An arginine on one of the target's helices sits among acidic side chains from the binder, with a phenylalanine resting against it. The target is restriction endonuclease subunit S from Campylobacter, possibly just one domain of it, and the binder is a helical miniprotein of 85 residues. Nothing here comes from a measurement: every structure and every effect on binding is a prediction.

Target sequence: LLKNLDIIFNPSKAFIRELGDETLVSFVDMQSLSEDGYIQKQQIKPLGQLRSGSYTYFEKNDIVLAKITPCMENGKCAFAENLSTDIGLGSSEFHVLRCNKNKILPKFLFGFLNRRDIREQAAKRMTGASGHRRVPIDFYKNLEICTPPLEIQSQIIAEFEILEAQIKVRETKLEQAQNAYSKILNKYL

Starting binder: SQKAIIEYMKTNLDELEKVDLNDDKAIDKALKFMIFAYPYQSWYAEEALKSGKTELDKEIIKVFEKIEKAFNKVLKVFLKELKEN

In silico complex, binder last:
């Protein structure tokens, strides 16, 4: 079970009250979370601008998962590998998982949790009113996982990063072609 | 469980076999869902090969061989297109 792997579920943000208002944080709303496992954009803001909000706290190398319908079902999630500041704040509709690297590597756990069949299981466990259904954190705590040794997890991550990078190259080329086509159409229409 | 992994593997195999190899978006989608799934399923197959004795071990090995074949077809097209572009 995930709860037996020394994972911190929804880490406490109590310490943030002691930080100065000028502390820069990465703000990530739900729209900034992709359906492909990364943070699409982040807004760097002084902490003072965000104190009045009910935001979820996370840090670099945390796993961030949308918990509310339909964002969860659509696969909105990220491995927070490329956070620009030490502290992230984002949607109150995120669950955050923080790994102990001596028990499980965070990018391995992210790959496991990003499985489509795991999202289908999560959808069956959603609770709440129509349009406001959410995955309870206990679904993730009680989720079964068979983990290979950490060295094998590292090898799996390495293979996944190679393909991930190659897919990203092709996606970038497609976006550039689409943008060029749109500029051509606008020029002649 | 081994039964659960077999169902997961069969679902992934069905998805791989449906991939339109002339559709770049379909190829990319298939790679994205297999990027973690393939090495993870490979590890289950390796563990099953060490035993090789139970019907579930044999089923895991058989299904993974089909996944390997199907995934390699998609991957070969992807790598050829990436090299050309």
């Amino acid at each position: 079970l995930l709860k037996n792997l020394d994972i911190i579920f929804n880490p406490s943000k109590a310490f943030i009250r002691e930080l100065g208002d000028e502390t820069l944080v990465s703000f990530v709303d739900m729209q900034s979370l992709s359906e492909d496992g990364y943070i699409q954009k982040q807004q760097i803001k002084p902490l003072g601008q965000l104190r009045s909000g009910s935001y979820t706290y996370f840090e670099k190398n945390d796993i961030v998962l949308a918990k509310i319908t339909p964002c969860m079902e659509n696969g909105k999630c990220a491995f927070a590998e490329n956070l620009s500041t030490d502290i992230g704040l984002g949607s109150s509709e995120f669950h955050v998982l923080r790994c102990n690297k001596n028990k499980i590597l965070p990018k391995f756990l992210f790959g496991f949790l990003n499985r489509r069949d795991i999202r289908e299981q999560a959808a069956k466990r959603m609770t709440g009113a129509s349009g406001h259904r959410r995955v309870p954190i206990d679904f993730y705590k009680n989720l079964e996982i068979c983990t290979p040794p950490l060295e094998i997890q590292s090898q799996i991550i390495a293979e996944f990063e190679i393909l991930e990078a190659q897919i990203k190259v092709r996606e970038t080329k497609l976006e550039q072609a689409q943008n060029a086509y749109s500029k051509i159409l606008n020029k002649y229409l | 469980s081994q039964k659960a992994i077999i169902e997961y593997m069969k679902t992934n195999l069905d998805e791989l076999e449906k991939v339109d190899l002339n559709d770049d978006k379909a190829i990319d989608k298939a790679l994205k869902f297999m990027i973690f799934a393939y090495p993870y399923q490979s590890w289950y197959a390796e563990e099953a090969l060490k035993s090789g004795k139970t019907e579930l071990d044999k089923e895991i090995i058989k299904v993974f061989e089909k996944i390997e074949k199907a995934f390699n077809k998609v991957l070969k097209v992807f790598l050829k297109e990436l090299k050309e572009n």

That arginine is the target's Arg170. Each mutant below is compared with the parent, meaning the best design so far.

## I35W+F78P

The binder's Ile35, on helix 2, touches target Phe160, Leu163 and Glu164, while its Phe78, on helix 3, lies against target Gln166, Ile167 and Arg170. Is I35W+F78P an improvement? No, predicted binding is neither better nor worse, and the parent stays.

Trp35 keeps Phe160 and Glu164, while Pro78 makes no lasting contact. The binder shifts, bringing its Phe71 onto Leu163 but losing a hydrogen bond and a salt bridge elsewhere. Gains may offset losses, though the two swaps cannot be judged separately.

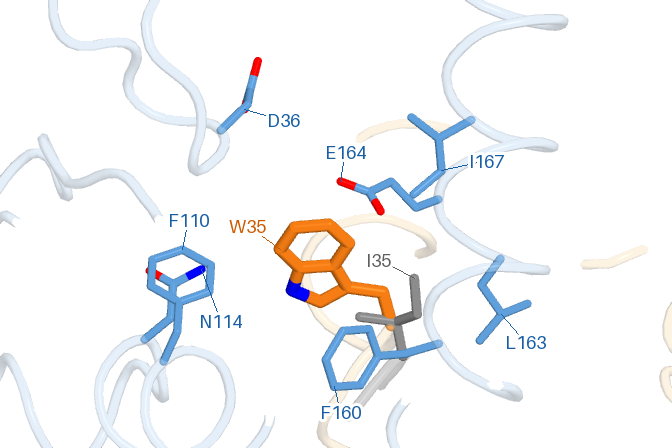
I35W, with the old side chain in gray, the new one in orange and target residues including Phe160, Leu163 and Glu164 in blue. In every panel, a dashed line is a polar contact in that particular model; the discussion ignores those that don't recur across predictions.

## F36L

The binder's Phe36, on helix 2, nestles among target Phe108, Gly111, Phe112, Arg115 and Ile156. What does F36L do to the interaction? It is predicted to loosen it drastically.

No reliable bound arrangement emerges. Leucine is still hydrophobic, so this partly aromatic pocket probably needs the size and flat shape of a phenyl ring.

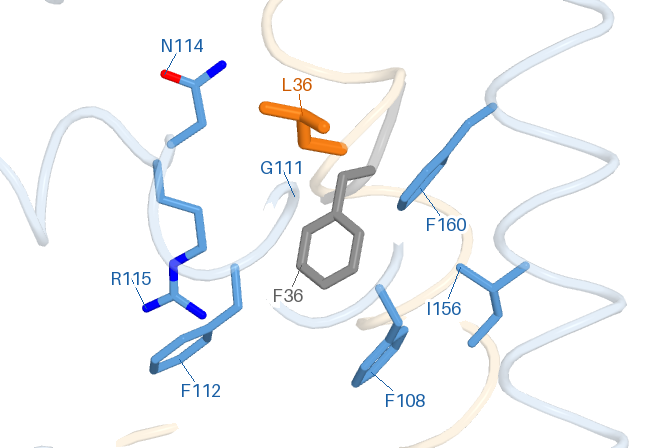
F36L among target Phe108, Gly111, Phe112, Arg115 and Ile156.

## K32I

Lys32, on the binder's helix 2, forms salt bridges with target Asp36 and Glu171 and leans on Ile167. Does K32I leave binding increased, decreased or unchanged? Sharply decreased, by prediction.

The mutant cannot be placed on the target with confidence. Isoleucine could offer Ile167 a greasy surface, but it has no charge to pair with the acids, which is the likely problem.

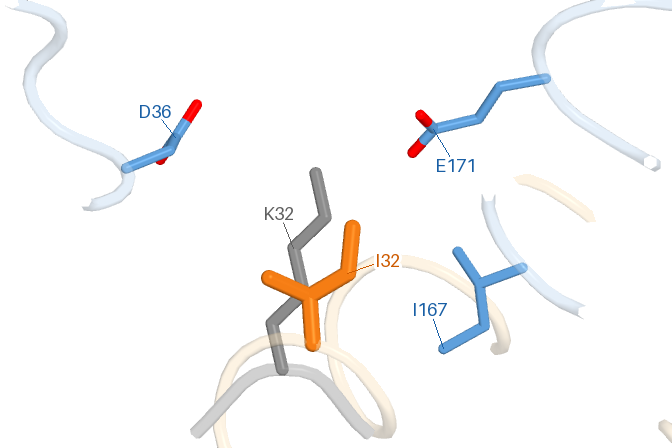
K32I beside target Asp36, Ile167 and Glu171.

## I35N

How does I35N, which replaces the binder isoleucine lying on target Phe160, Leu163 and Glu164, compare with the parent? It is expected to underperform by a wide margin.

There is no trustworthy complex to inspect. A polar amide probably gives up water on this largely hydrophobic patch without finding good hydrogen bonds in return.

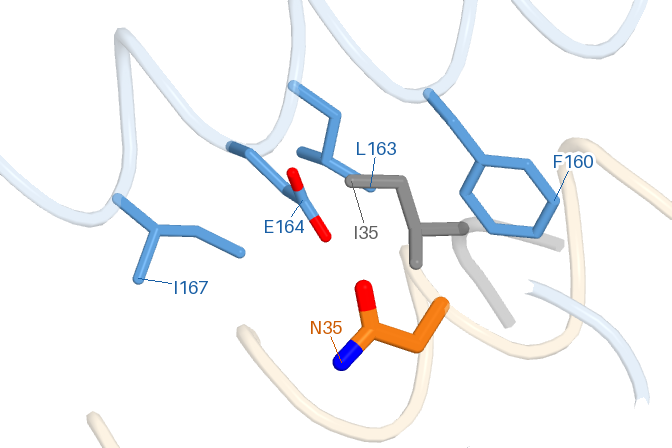
I35N facing target Phe160, Leu163, Glu164 and Ile167.

## E81L

Glu81, on the binder's helix 3, makes a salt bridge with target Arg170. Does binding survive E81L intact? Yes, and it is predicted to improve, so this mutant becomes the parent.

Leu81 now rests against Arg170, as does binder Asp28, although binder Asp24 loses its bridge to it. The binder's Leu82 gains contact with target Val169 and a backbone hydrogen bond to Lys173. Arginine has a hydrocarbon stem as well as a charge, and covering it may be worth more than supplying another acid.

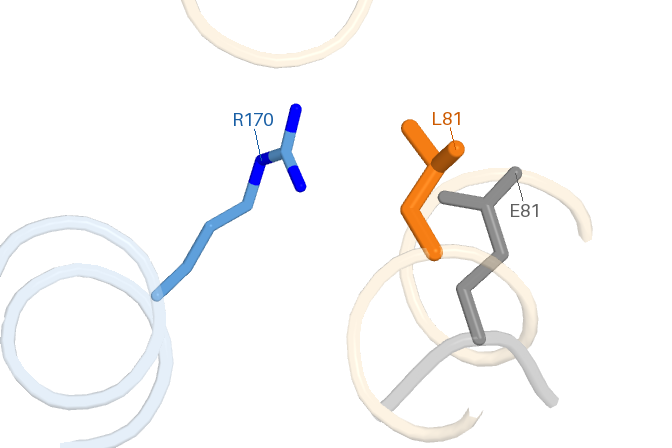
E81L next to target Arg170.

## D28I

The binder's Asp28, on helix 2, both touches target Arg170 and pairs with its charge. Is D28I a downgrade? No, it is essentially a lateral move in predicted binding, and it is not kept.

Ile28 lies against target Arg170 and Glu171. Binder Asp24 recovers its salt bridge to the arginine while Leu81 loses contact, so one acid seems able to cover for another.

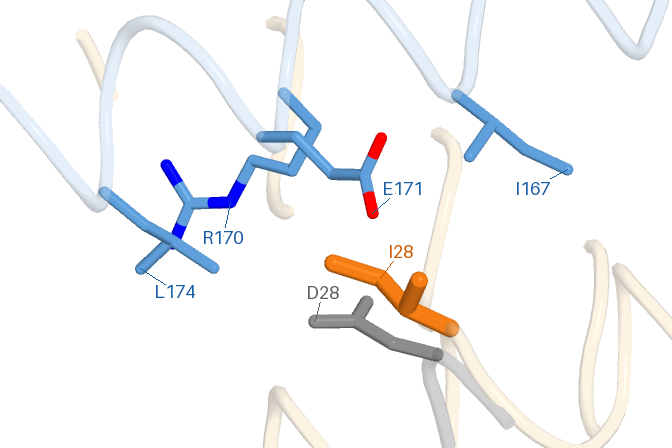
D28I with target Ile167, Arg170, Glu171 and Leu174.

## Y8F

Tyr8, on the binder's helix 1, sits against target Arg115 and Asp117. Does Y8F improve binding? No, the prediction is a severe regression.

Removing only the hydroxyl leaves no dependable model of the complex. That group may suit its charged neighbours, but the parent shows no hydrogen bond from it to the target, so the contacts do not explain so large a loss.

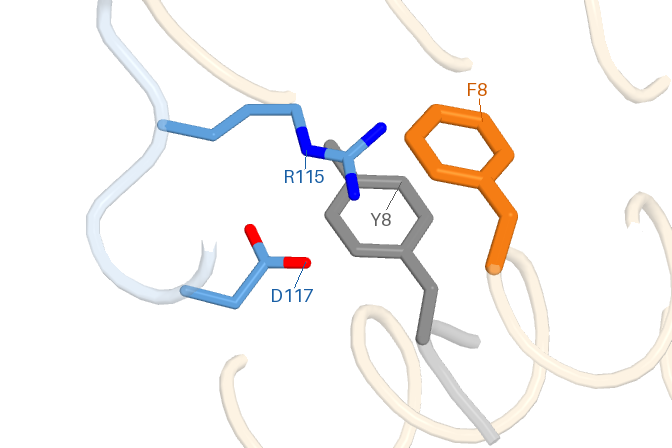
Y8F beside target Arg115 and Asp117.

## F33E

The binder's Phe33, on helix 2, only grazes target Arg116. What does F33E do to the interaction? It tightens the modelled interaction, and the swap joins the parent.

Glu33 forms a salt bridge with Arg116. An underused ring beside a positive charge has become a complementary acid, which probably accounts for the gain.

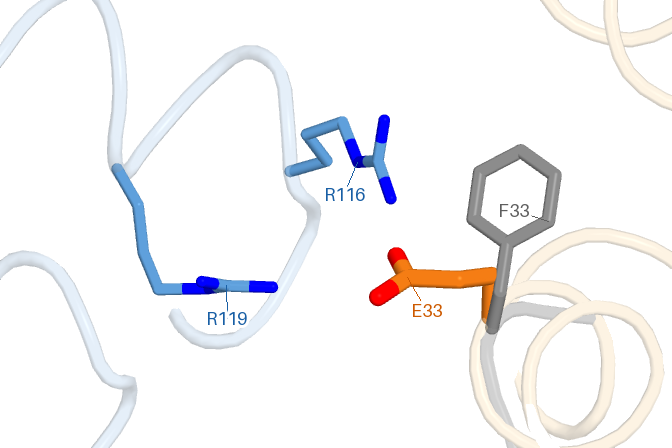
F33E near target Arg116 and Arg119.

## I5E

Ile5, on the binder's helix 1, has no consistent contact with the target. Does I5E increase binding, decrease it or leave it unchanged? Predicted binding increases, and this swap is carried forward too.

Glu5 makes a salt bridge with target Arg115. The backbone of binder Ser1 also gains a hydrogen bond to target Glu144, and binder Phe36 reaches target Phe160. As at position 33, an acid appears to suit this arginine-rich part of the site.

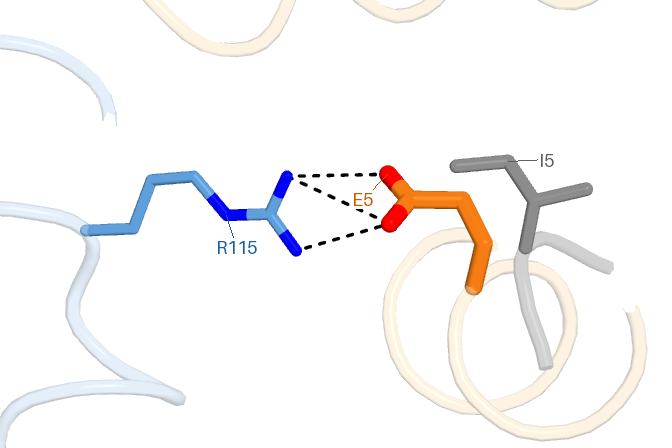
I5E next to target Arg115.

## D28I on the updated parent

Binder Asp28 still lies on target Arg170 and pairs with it. How does D28I compare with a parent that now includes Glu5 and Glu33? It probably matches it in computed binding, so Asp28 stays.

Ile28 again touches Arg170 and Glu171, and binder Asp24 again takes over the salt bridge. Binder Ser1, Leu31 and Leu81 lose contacts, suggesting another even trade.

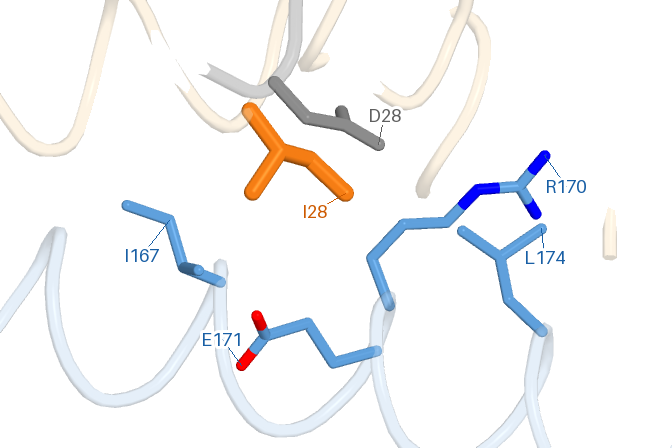
D28I in the updated parent, with target Ile167, Arg170, Glu171 and Leu174.

## S42R

Ser42, on the binder's helix 2, makes no lasting contact with the target. Does binding survive S42R? Yes, it is predicted to remain intact but no stronger, and the parent is retained.

Arg42 pairs with target Glu159, and binder Glu15 with target Arg116. Meanwhile, binder Glu33 loses a bridge it had to target Arg119, and binder Leu31 and Phe36 lose some packing. These changes may cancel out.

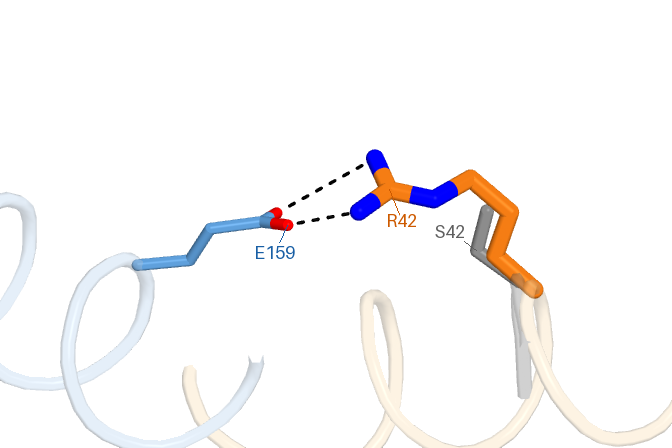
S42R beside target Glu159.

## F71A

The binder's Phe71, on helix 3, just brushes target Leu163. Should F71A count as a downgrade? Yes, predicted binding is weaker.

Ala71 has no steady hold on the target, and farther along the helix, Leu82 lets go of target Val169 and Lys173. The ring may help position helix 3, a job that its slight direct contact would not reveal.

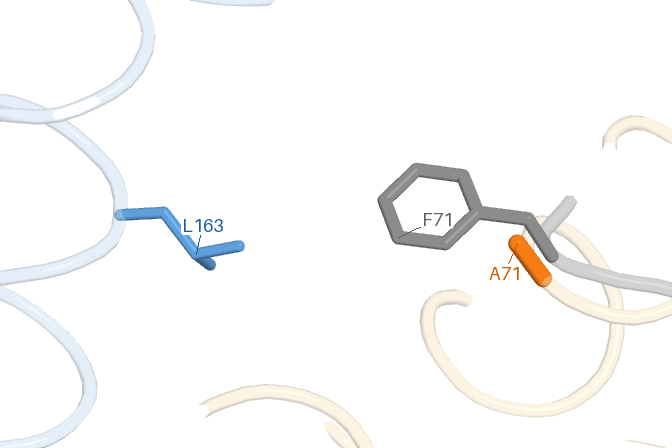
F71A near target Leu163.

## F71E+F78I

Binder Phe71 skims target Leu163, while binder Phe78 covers target Gln166, Ile167 and Arg170. Is F71E+F78I an improvement? No, it is a predicted regression.

Glu71 finds no stable partner, and Ile78 keeps only Arg170. Binder Asp28 also ends up near the like charge of target Glu171. Lost aromatic packing is a plausible cause, but neither swap can be blamed alone.

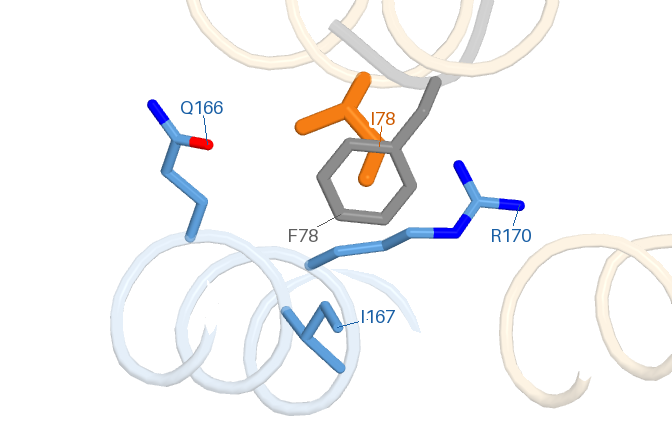
F78I with target Gln166, Ile167 and Arg170.

## S51R

Ser51, on the binder's helix 2, has no regular partner on the target. What does S51R do to the interaction? Nothing notable: the modelled interaction holds, and the swap is left behind.

Arg51 does not engage the target either, presumably because it is too far away for its charge to matter.

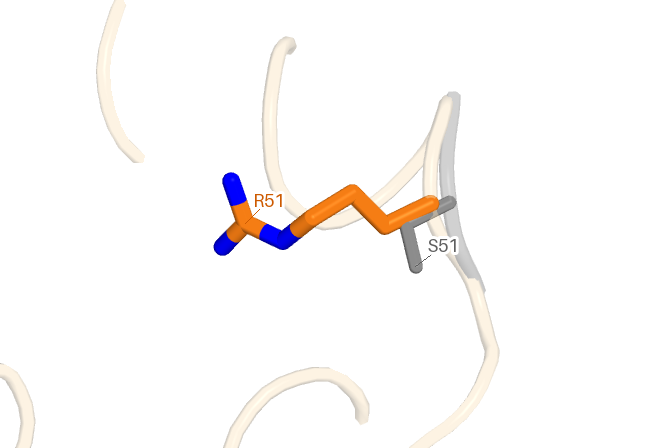
S51R, with no target residue close enough to be drawn.

## F36W+Y44I

Binder Phe36 fills the pocket around target Phe108 and Phe112, and Tyr44, on the same binder helix, touches target Cys146. Is binding increased, decreased or unchanged with F36W+Y44I? Decreased, according to the prediction.

Trp36 keeps target Phe108, Gly111 and Phe160 but loses Phe112, Arg115 and Ile156, while Ile44 makes no persistent contact. Tryptophan may be too bulky to seat fully, though losing Tyr44 could also contribute.

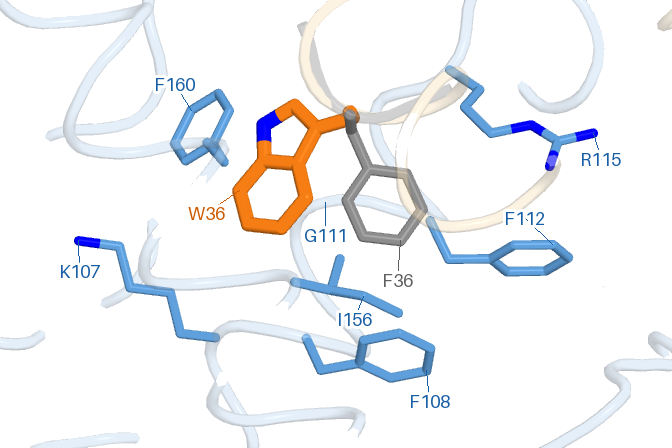
F36W among target Phe108, Gly111, Phe112, Arg115, Ile156 and Phe160.

## I35A+S42R

In the parent, Ile35 touches target Phe160, Leu163, Glu164 and Ile167, while binder Ser42 remains unengaged. How does I35A+S42R compare? It probably outperforms the parent in computed binding, and both swaps are kept.

Ala35 still meets Phe160 and Leu163, Arg42 pairs with target Glu159, and binder Phe71 settles onto Leu163. Binder Glu15 and Glu33 gain a salt bridge and a hydrogen bond, respectively, with target Arg116. Since S42R alone changes little in the same parent, the gain appears to need Ala35, either by itself or together with Arg42. A smaller nonpolar side chain may let the neighbouring residues fit better.

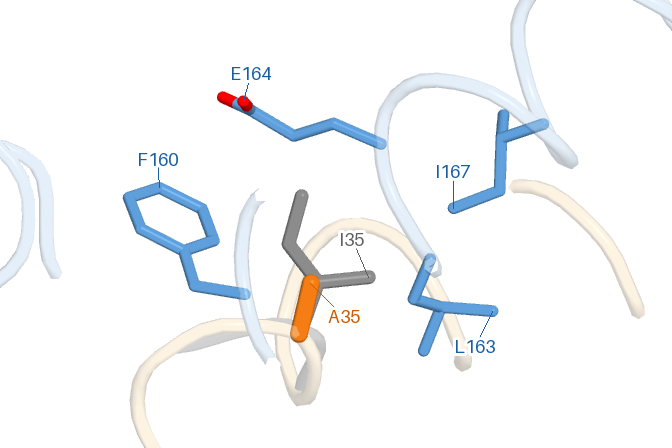
I35A facing target Phe160, Leu163, Glu164 and Ile167.

## What this target wants

The best design carries I5E+F33E+I35A+S42R+E81L. It is predicted to bind far better than the start, with a confidently modelled interface.

Final binder: SQKAEIEYMKTNLDELEKVDLNDDKAIDKALKEMAFAYPYQRWYAEEALKSGKTELDKEIIKVFEKIEKAFNKVLKVFLKLLKEN

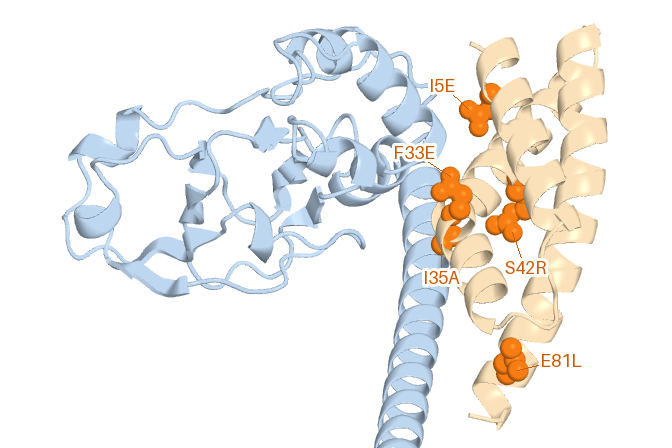
The final complex, with the target in pale blue, the binder in pale orange and the side chains that differ from the start as orange spheres.

The predictions favor a hydrophobic centre on binder helix 2. Position 36 does best as phenylalanine, in the pocket by target Phe108 and Phe112. Position 35 suits a nonpolar residue, with alanine plus Arg42 the best combination tried. Binder Pro39, Tyr40, Trp43 and Tyr44 extend this surface, though none is tested alone.

Around that centre, the predictions favor matched charges: binder Lys32 against target Asp36 and Glu171, and glutamates at binder positions 5 and 33 against target Arg115 and Arg116. They also favor keeping the binder's Tyr8 and Phe71, and placing leucine at position 81 against target Arg170. Binder position 28 accepts aspartate or isoleucine, and position 51 serine or arginine.

The costliest changes to the binder in these predictions are shrinking Phe36 to leucine, making Lys32 hydrophobic, putting asparagine at position 35 and removing the hydroxyl from Tyr8.